Nanobody recognition of the putative mRNA interferase YoeB

A phenylalanine on a β-strand is the landmark of this site on YoeB, a putative mRNA interferase from Bacteroidota. The strand also offers polar side chains and backbone groups, while nearby helices mix aliphatic residues with glutamates. All structures and binding effects here are model predictions, and experiments might show otherwise.

Target sequence: MGYGKFQITFTEKAITHLSFWQKSGNKVIIKKIEQLPESISNTPAEGIGKPELLKHELAGRYSRRISHEHRIVYRVDGDTVYILSLKGNY

Starting nanobody: QVQLVESGGGLVQTGGSLRLSCAASGRLFKHFLSGWFRQAPGKEREFVSSISSNGGTTFYANSVKGRFTISRDNAKNTVYLQMNSLKAEDTAVYYCAALYQAVSGGEPIVRVLYWGQGTQVTVSS

Predicted complex (target, then binder):
């Protein structure tokens, strides 16, 4: 059962955002949030959601599109991907 | 939302075995740690065992080491607890949980994100 080369970890902020979306009932966003971590765990720098390596104050982090208004923001450290945010546009 | 439903509990004699299952809904469950807790009547809920998201790392309470084995099958979105050599002290309601490791202030901690409904295990002589 190979479910990707990287483990996914959610920060407290990301868990707060996940809970927000789940309570919102927005099925489109919830579906994206369920799909993106699988792609990220397999290939952090490429895949669905138009992966982008961020610059300036967010350098070293990646972003993928959830919707027009929202992004998933994450960083890679060793064999682990840290999901930093699931809400907002950076 | 992630929902967790335990099964496999029941009445068993001392020395016997049971296998608990925890069926999860939702595609995100495979990315969380999972674990088992138990609560005997009049006592606080206590940690039993946990397993990392990929299944590679497991932890056990001292009281169950060598007798219980946690495992998971992410293709089936399910976590298991194989309980062998059961003792009367193992009598409790067993709860499945989805867990996450918070990264705050530089020290990792593990928190419960979702609880299951529980399944009764009763060990009689």
């Amino acid at each position: 059962m190979g479910y990707g080369k990287f483990q996914i970890t959610f920060t407290e902020k990301a868990i707060t955002h996940l809970s927000f979306w789940q309570k919102s009932g927005n099925k489109v966003i919830i579906k994206k949030i369920e799909q993106l971590p699988e792609s990220i765990s397999n290939t952090p720098a490429e895949g669905i959601g138009k992966p982008e390596l961020l610059k300036h104050e967010l350098a070293g982090r990646y972003s993928r599109r959830i919707s027009h208004e929202h992004r998933i923001v994450y960083r890679v450290d060793g064999d682990t991907v840290y999901i930093l945010s699931l809400k907002g546009n950076y | 939302q992630v929902q967790l439903v335990e099964s496999g509990g029941g009445l068993v004699q001392t020395g016997g075995s049971l296998r608990l299952s925890c069926a999860a809904s939702g595609r995100l469950f495979k990315h969380f740690l999972s674990g088992w807790f138990r609560q005997a009547p009049g006592k606080e809920r206590e940690f039993v065992s946990s397993i990392s998201s990929n299944g590679g790392t497991t932890f056990y309470a001292n009281s169950v080491k060598g007798r219980f084995t946690i495992s998971r099958d992410n293709a089936k979105n399910t976590v298991y607890l194989q309980m062998n050599s059961l003792k009367a002290e193992d009598t409790a309601v067993y709860y499945c949980a989805a867990l996450y490791q918070a990264v705050s202030g530089g020290e990792p901690i593990v928190r419960v994100l979702y609880w299951g409904q529980g399944t009764q295990v009763t060990v009689s002589s």

The nanobody is numbered sequentially along its chain. In CDR1, its F32 rests on the target's landmark F10, and L28 lies against target L18, I33, E34 and P37. CDR2 meets target Q7, and CDR3 reaches target E12 and I15. This sequence is the first working design, the best so far, against which each new design is judged.

Design 1. The K30R, F32L variant will presumably bind far more weakly than the working design, which stays. Beforehand, binder K30 pairs with target E38, and F32 covers target F10. The variant cannot be placed reliably. Since arginine keeps the charge, the lost aromatic ring is the likelier cause.

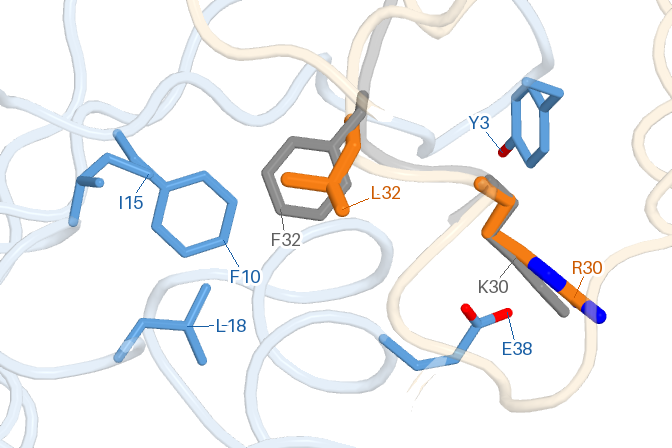
F32L and K30R near target F10, I15 and E38, with old side chains gray, new ones orange and target residues blue. These views use one predicted model apiece and draw its polar contacts as dashes; the text goes by what most predictions agree on, which may be fewer bonds.

Design 2. By the model's reckoning, F32S with S53P makes a far weaker binder, and no dependable pose emerges. Serine cannot replace a ring against target F10, and proline may distort CDR2 beside target Q7. Either could be responsible.

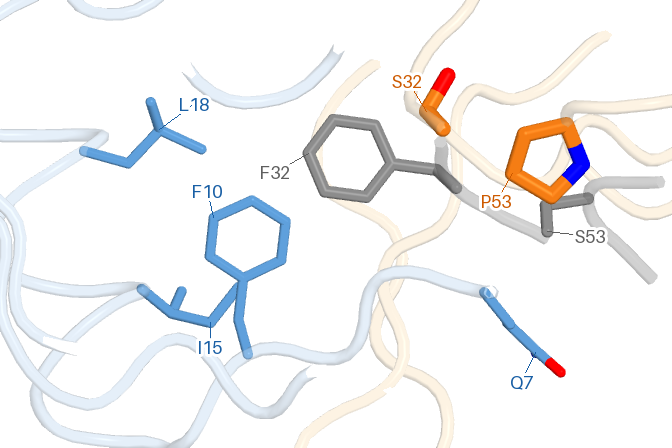
F32S and S53P with target Q7, F10, I15 and L18.

Design 3. With R27H, S53T and A102Y introduced, predicted affinity falls sharply. Histidine is unlikely to keep binder R27's salt bridge to target E38, and the other substitutions add bulk near target Q7 and E12. The pose is too uncertain to separate these effects.

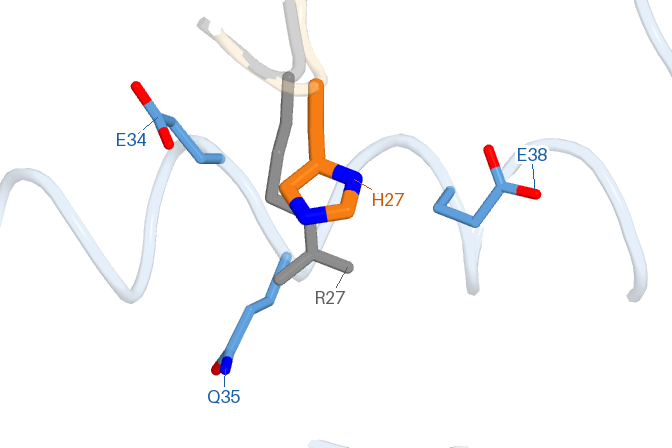
R27H beside target E34, Q35 and E38.

Design 4. The R27K, N54E variant is expected to bind on par with the working design and is not adopted. Binder K27 only grazes target E34 and Q35 and makes no bridge to E38, while E54 keeps the contact with target Q7. That bridge seems dispensable, although new packing of binder Y114 against target Q22 may compensate.

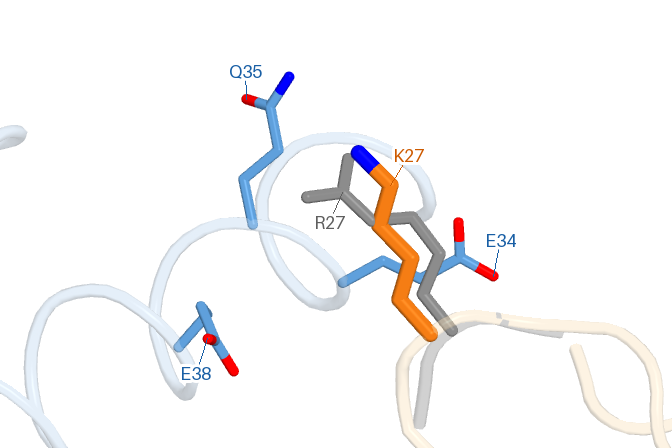
R27K beside target E34, Q35 and E38.

Design 5. The model rates the H31Y, S52Y, S104L variant a stronger binder, and it becomes the working design. Where histidine meets target I8 and P37, binder Y31 also reaches F10 and E38 and hydrogen-bonds to the E34 backbone. Binder Y52 spans a former gap to target Q7 and D79, while L104 stays off the interface. The pose shifts, and binder S53 and N54 bond to the backbone of target I8 and G4, though binder L28 leaves P37 and Y114 loses its bond to Q22. The tyrosines probably supply the gain, in unknown shares.

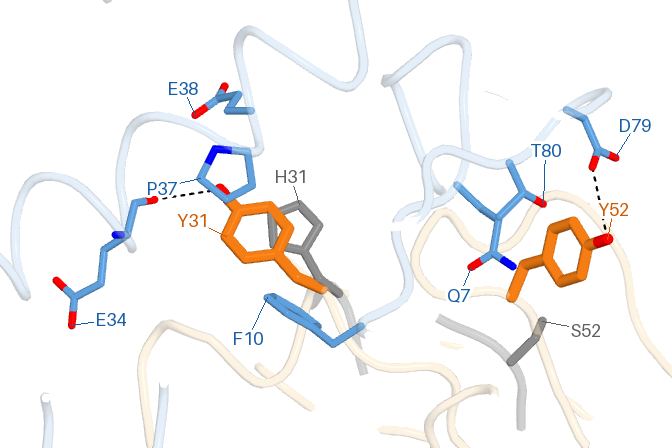
H31Y and S52Y among target Q7, F10, E34, P37 and D79.

Design 6. With L33G, Y52S and R111H, computed affinity drops steeply and no trustworthy pose remains. The substitutions strip away side chains that rest on target Q7 and D79 and replace the arginine paired with target E12, so several losses may combine.

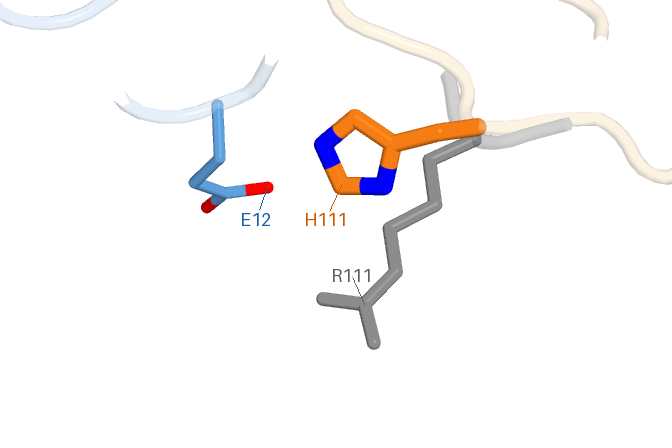
R111H near target E12, with the variant laid onto the earlier pose.

Design 7. The R27Y, L28W, Y52I variant will presumably bind much more weakly. Its placement is unresolved. Large rings may crowd target L18, I33 and E34, where binder R27 and L28 sit, and isoleucine may fall short of target D79.

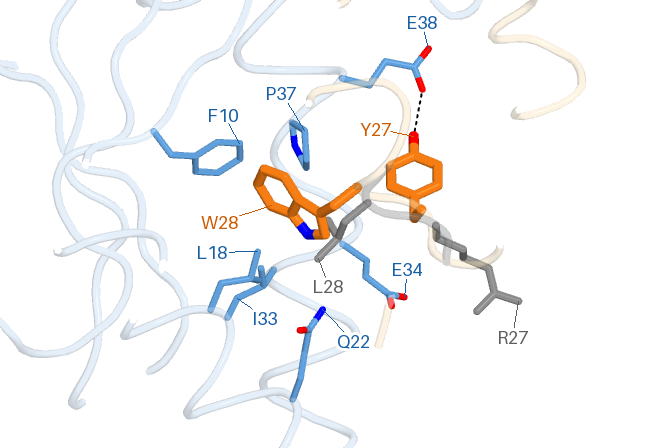
L28W and R27Y near target L18, I33 and E34.

Design 8. By the model's reckoning, Y31M with Y52L gives a far weaker binder. Binder M31 keeps target F10 and P37 but loses I8, E38 and the bond to the E34 backbone. Binder L52 keeps target Q7 but loses D79, and Q101 in CDR3 gives up bonds to target T9 and Y82. Hydrophobicity alone apparently cannot replace this pair of tyrosines.

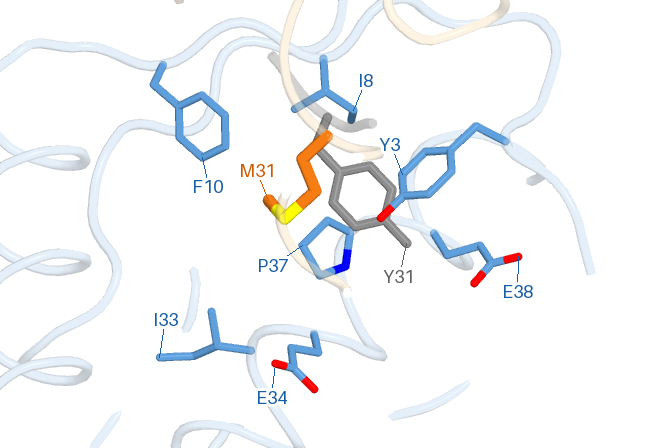
Y31M among target I8, F10, E34 and P37.

Design 9. With Y31F and Y52E introduced, predicted affinity falls. Binder F31 still lies against target I8, P37 and E38 but has no hydroxyl for the E34 backbone, and E52 disengages, perhaps repelled by target D79. The pose shifts, restoring some starting contacts but breaking the bonds from binder S53 and N54 to the target backbone.

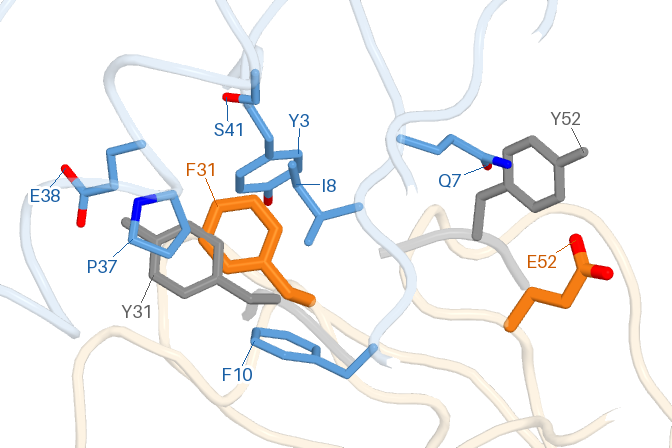
Y31F and Y52E with target Q7, I8, P37 and E38.

Design 10. The L33R, S53G, L113I variant is expected to bind far more weakly. Binder R33 leaves target Q7, and G53 loses the serine's hydrogen bonds to target Q7 and I8 as the pose moves. Binder I113 still meets target I15, so the damage probably lies along the strand.

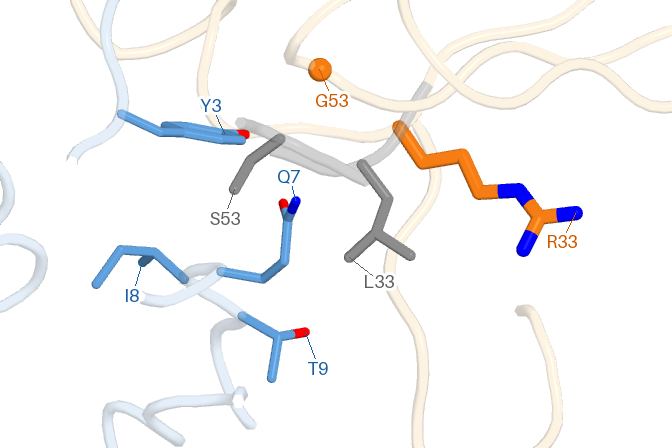
S53G and L33R beside target Y3, Q7, I8 and T9.

Design 11. The model judges the L28F, V110L variant a stronger binder, and both substitutions are carried forward. Binder F28 retains target L18, I33 and E34 and extends to Q22 and I30. Binder K30 gains a salt bridge to target E34, and Q101 a bond to target Q7. Because L110 makes no lasting contact, fuller coverage of the helices by the ring is the likelier explanation.

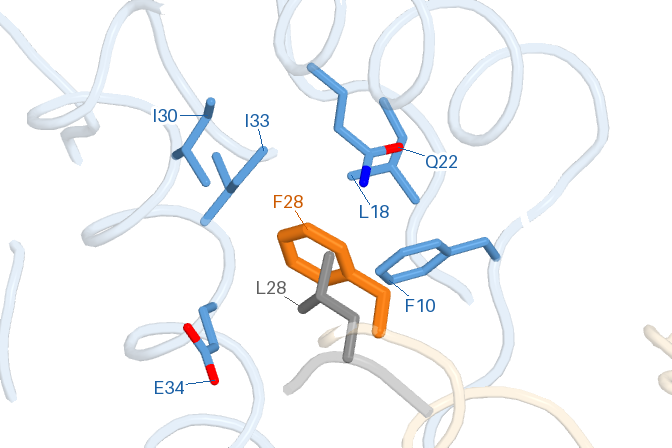
L28F among target L18, Q22, I30, I33 and E34.

Design 12. With F32Y, Y52D and L113I, modelled affinity falls sharply. In a shifted pose, binder Y32 loses target F10, D52 loses target Q7 and D79, and I113 merely brushes target I15. A hydroxyl on a nonpolar patch and an acid near another acid are both plausible costs.

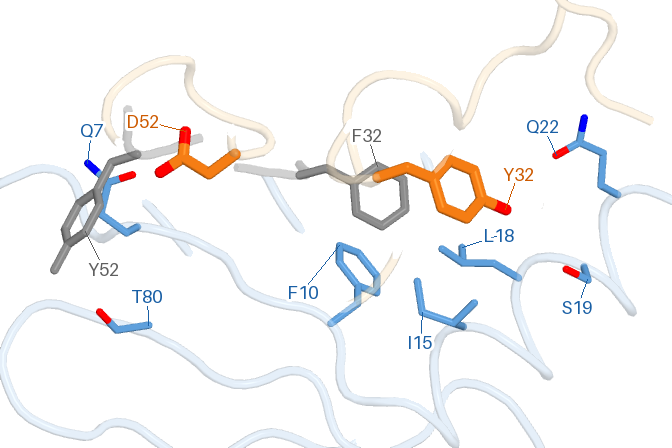
F32Y and Y52D with target Q7, F10 and I15.

Design 13. The Y52D, S53R variant will presumably bind far more weakly. It has no credible pose. Aspartate removes the ring that engages target Q7 and D79, and arginine is probably too large for the place where serine bonds to target Q7 and I8.

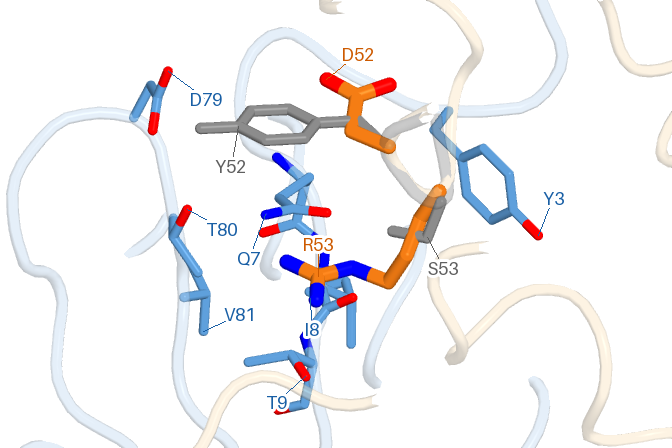
S53R and Y52D near target Q7, I8 and D79, with the variant laid onto the earlier pose.

Design 14. By the model's reckoning, L113T makes a stronger binder, which becomes the working design. Threonine touches target I15 as leucine does, while binder Y100 trades its hydrogen bond to target E12 for packing against T11. The gain belongs to this lone substitution, though the contacts do not clearly explain it.

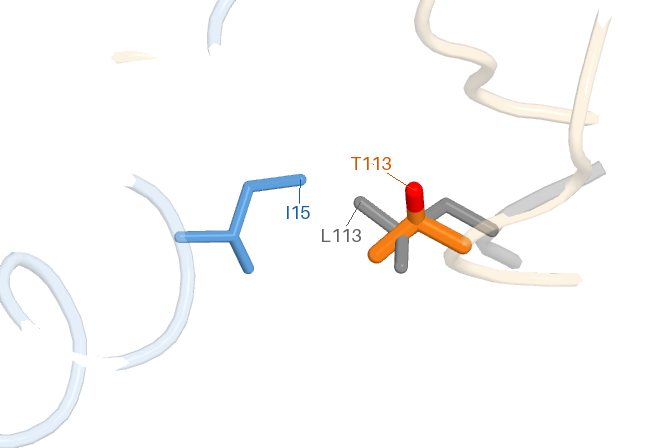
L113T beside target I15.

Design 15. With Q101V, L104I and T113E introduced, predicted affinity drops greatly. Binder V101 preserves its packing and the backbone bond to target T9 but cannot make glutamine's bonds to target Q7 and Y82. That loss may matter, as may the charge binder E113 brings against target I15. Binder I104 remains out of contact.

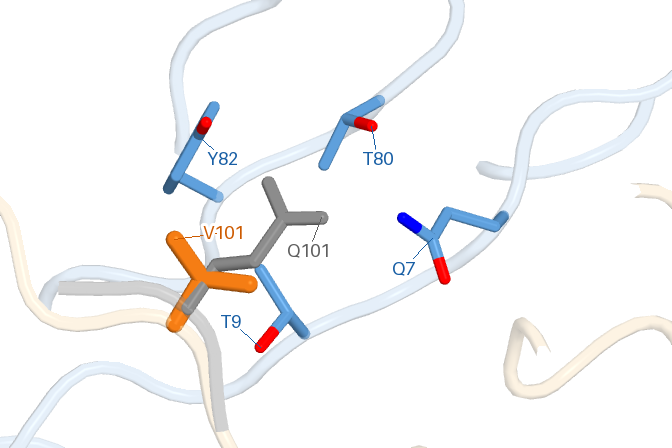
Q101V with target Q7, T9, T80 and Y82.

Design 16. The L33P, V103T variant is expected to bind much more weakly. Binder P33 meets target T9 instead of Q7, and T103 loses a faint contact with target Y82. Binder K30's salt bridge and Q101's bond to target Q7 also vanish, perhaps because proline reshapes CDR1.

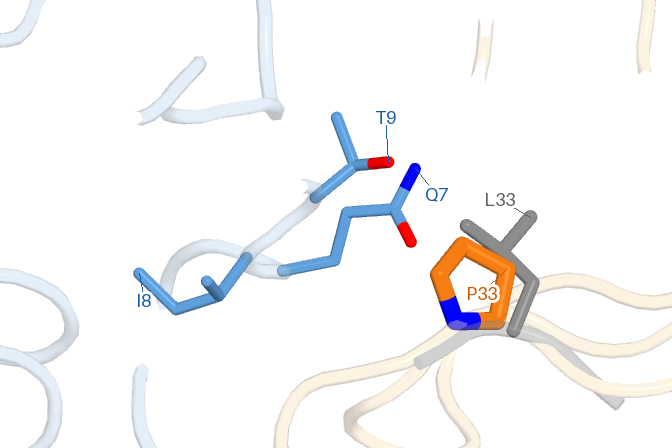
L33P beside target Q7, I8 and T9.

Design 17. The model rates the L99G, V103T variant a far weaker binder. Neither position has much direct contact to lose, yet binder K30 and Y31 lose contacts with target E34, and Y52 its bond to target D79. Glycine may weaken the loops' internal support, but V103T cannot be excluded.

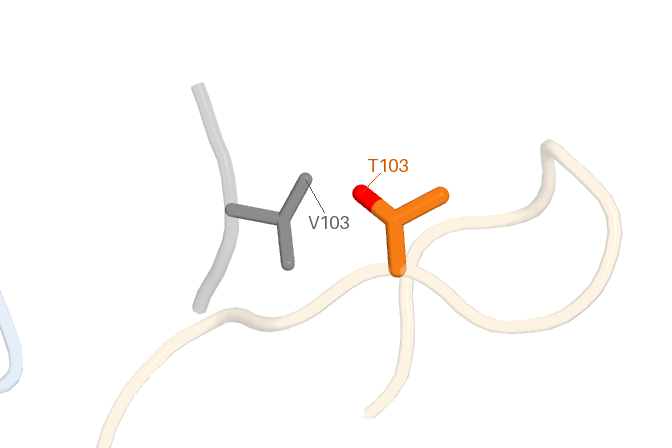
V103T, with the old binder laid onto the new pose and no target residue near enough to draw.

Design 18. With K30L, Y52V and Y100N, computed affinity falls steeply and the pose is undetermined. The binder gives up the charge paired with target E34, the tyrosine bonded to D79 and the ring covering F10, T11, E12 and I15. Any of these could contribute.

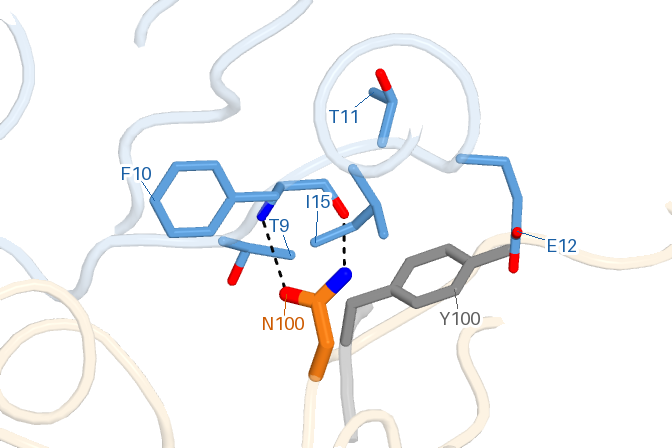
Y100N near target F10, T11, E12 and I15.

Design 19. The L33M, S53Y variant will presumably bind far more weakly, and it cannot be positioned with confidence. Both original residues meet target Q7. Tyrosine probably cannot fit where the binder's serine bonds to the strand, though methionine may share the cost.

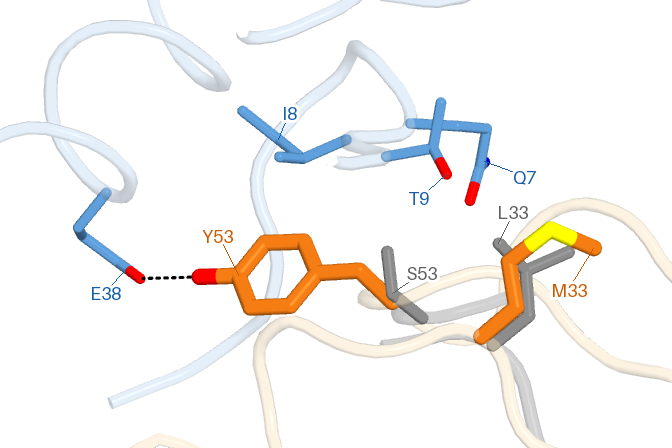
S53Y and L33M near target Q7, I8 and T9.

The best overall is design 14, which carries L28F, H31Y, S52Y, S104L, V110L and L113T. It has a confidently modelled interface and is predicted to bind far better than the starting nanobody.

Final sequence: QVQLVESGGGLVQTGGSLRLSCAASGRFFKYFLSGWFRQAPGKEREFVSSIYSNGGTTFYANSVKGRFTISRDNAKNTVYLQMNSLKAEDTAVYYCAALYQAVLGGEPILRVTYWGQGTQVTVSS

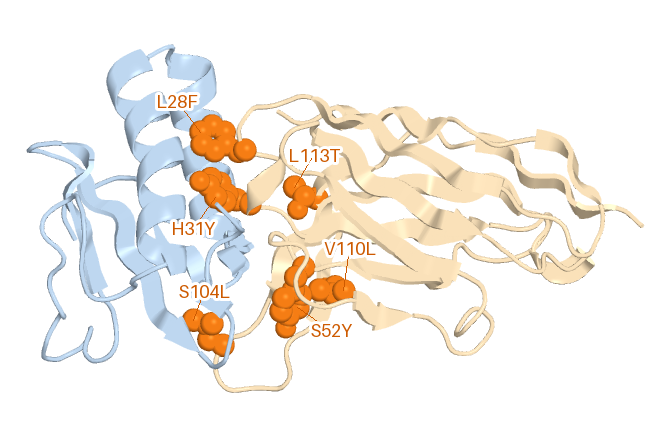
The final complex, with the target pale blue, the binder pale orange and side chains that differ from the start as orange spheres.

The predictions favor aromatic coverage of the target's nonpolar surface. Binder F28 lies across target L18, I30 and I33, and Y31 combines packing on I8, F10 and P37 with hydrogen bonding to the helical backbone. Binder F32, Y100 and the small T113 gather around target I15. Nearby, binder R27 and K30 offer positive charge to target E34.

Along the strands, the predictions favor well-placed hydrogen bonds: a tyrosine at binder position 52 for target D79, a compact serine at 53 for Q7 and I8, and a glutamine at 101 for Q7, T9 and Y82. They disfavor designs that shrink or acidify position 52, replace F32, L33 or S53, or put glycine or proline into the binding loops. These cautions come from combined substitutions, so each is less certain for any single position.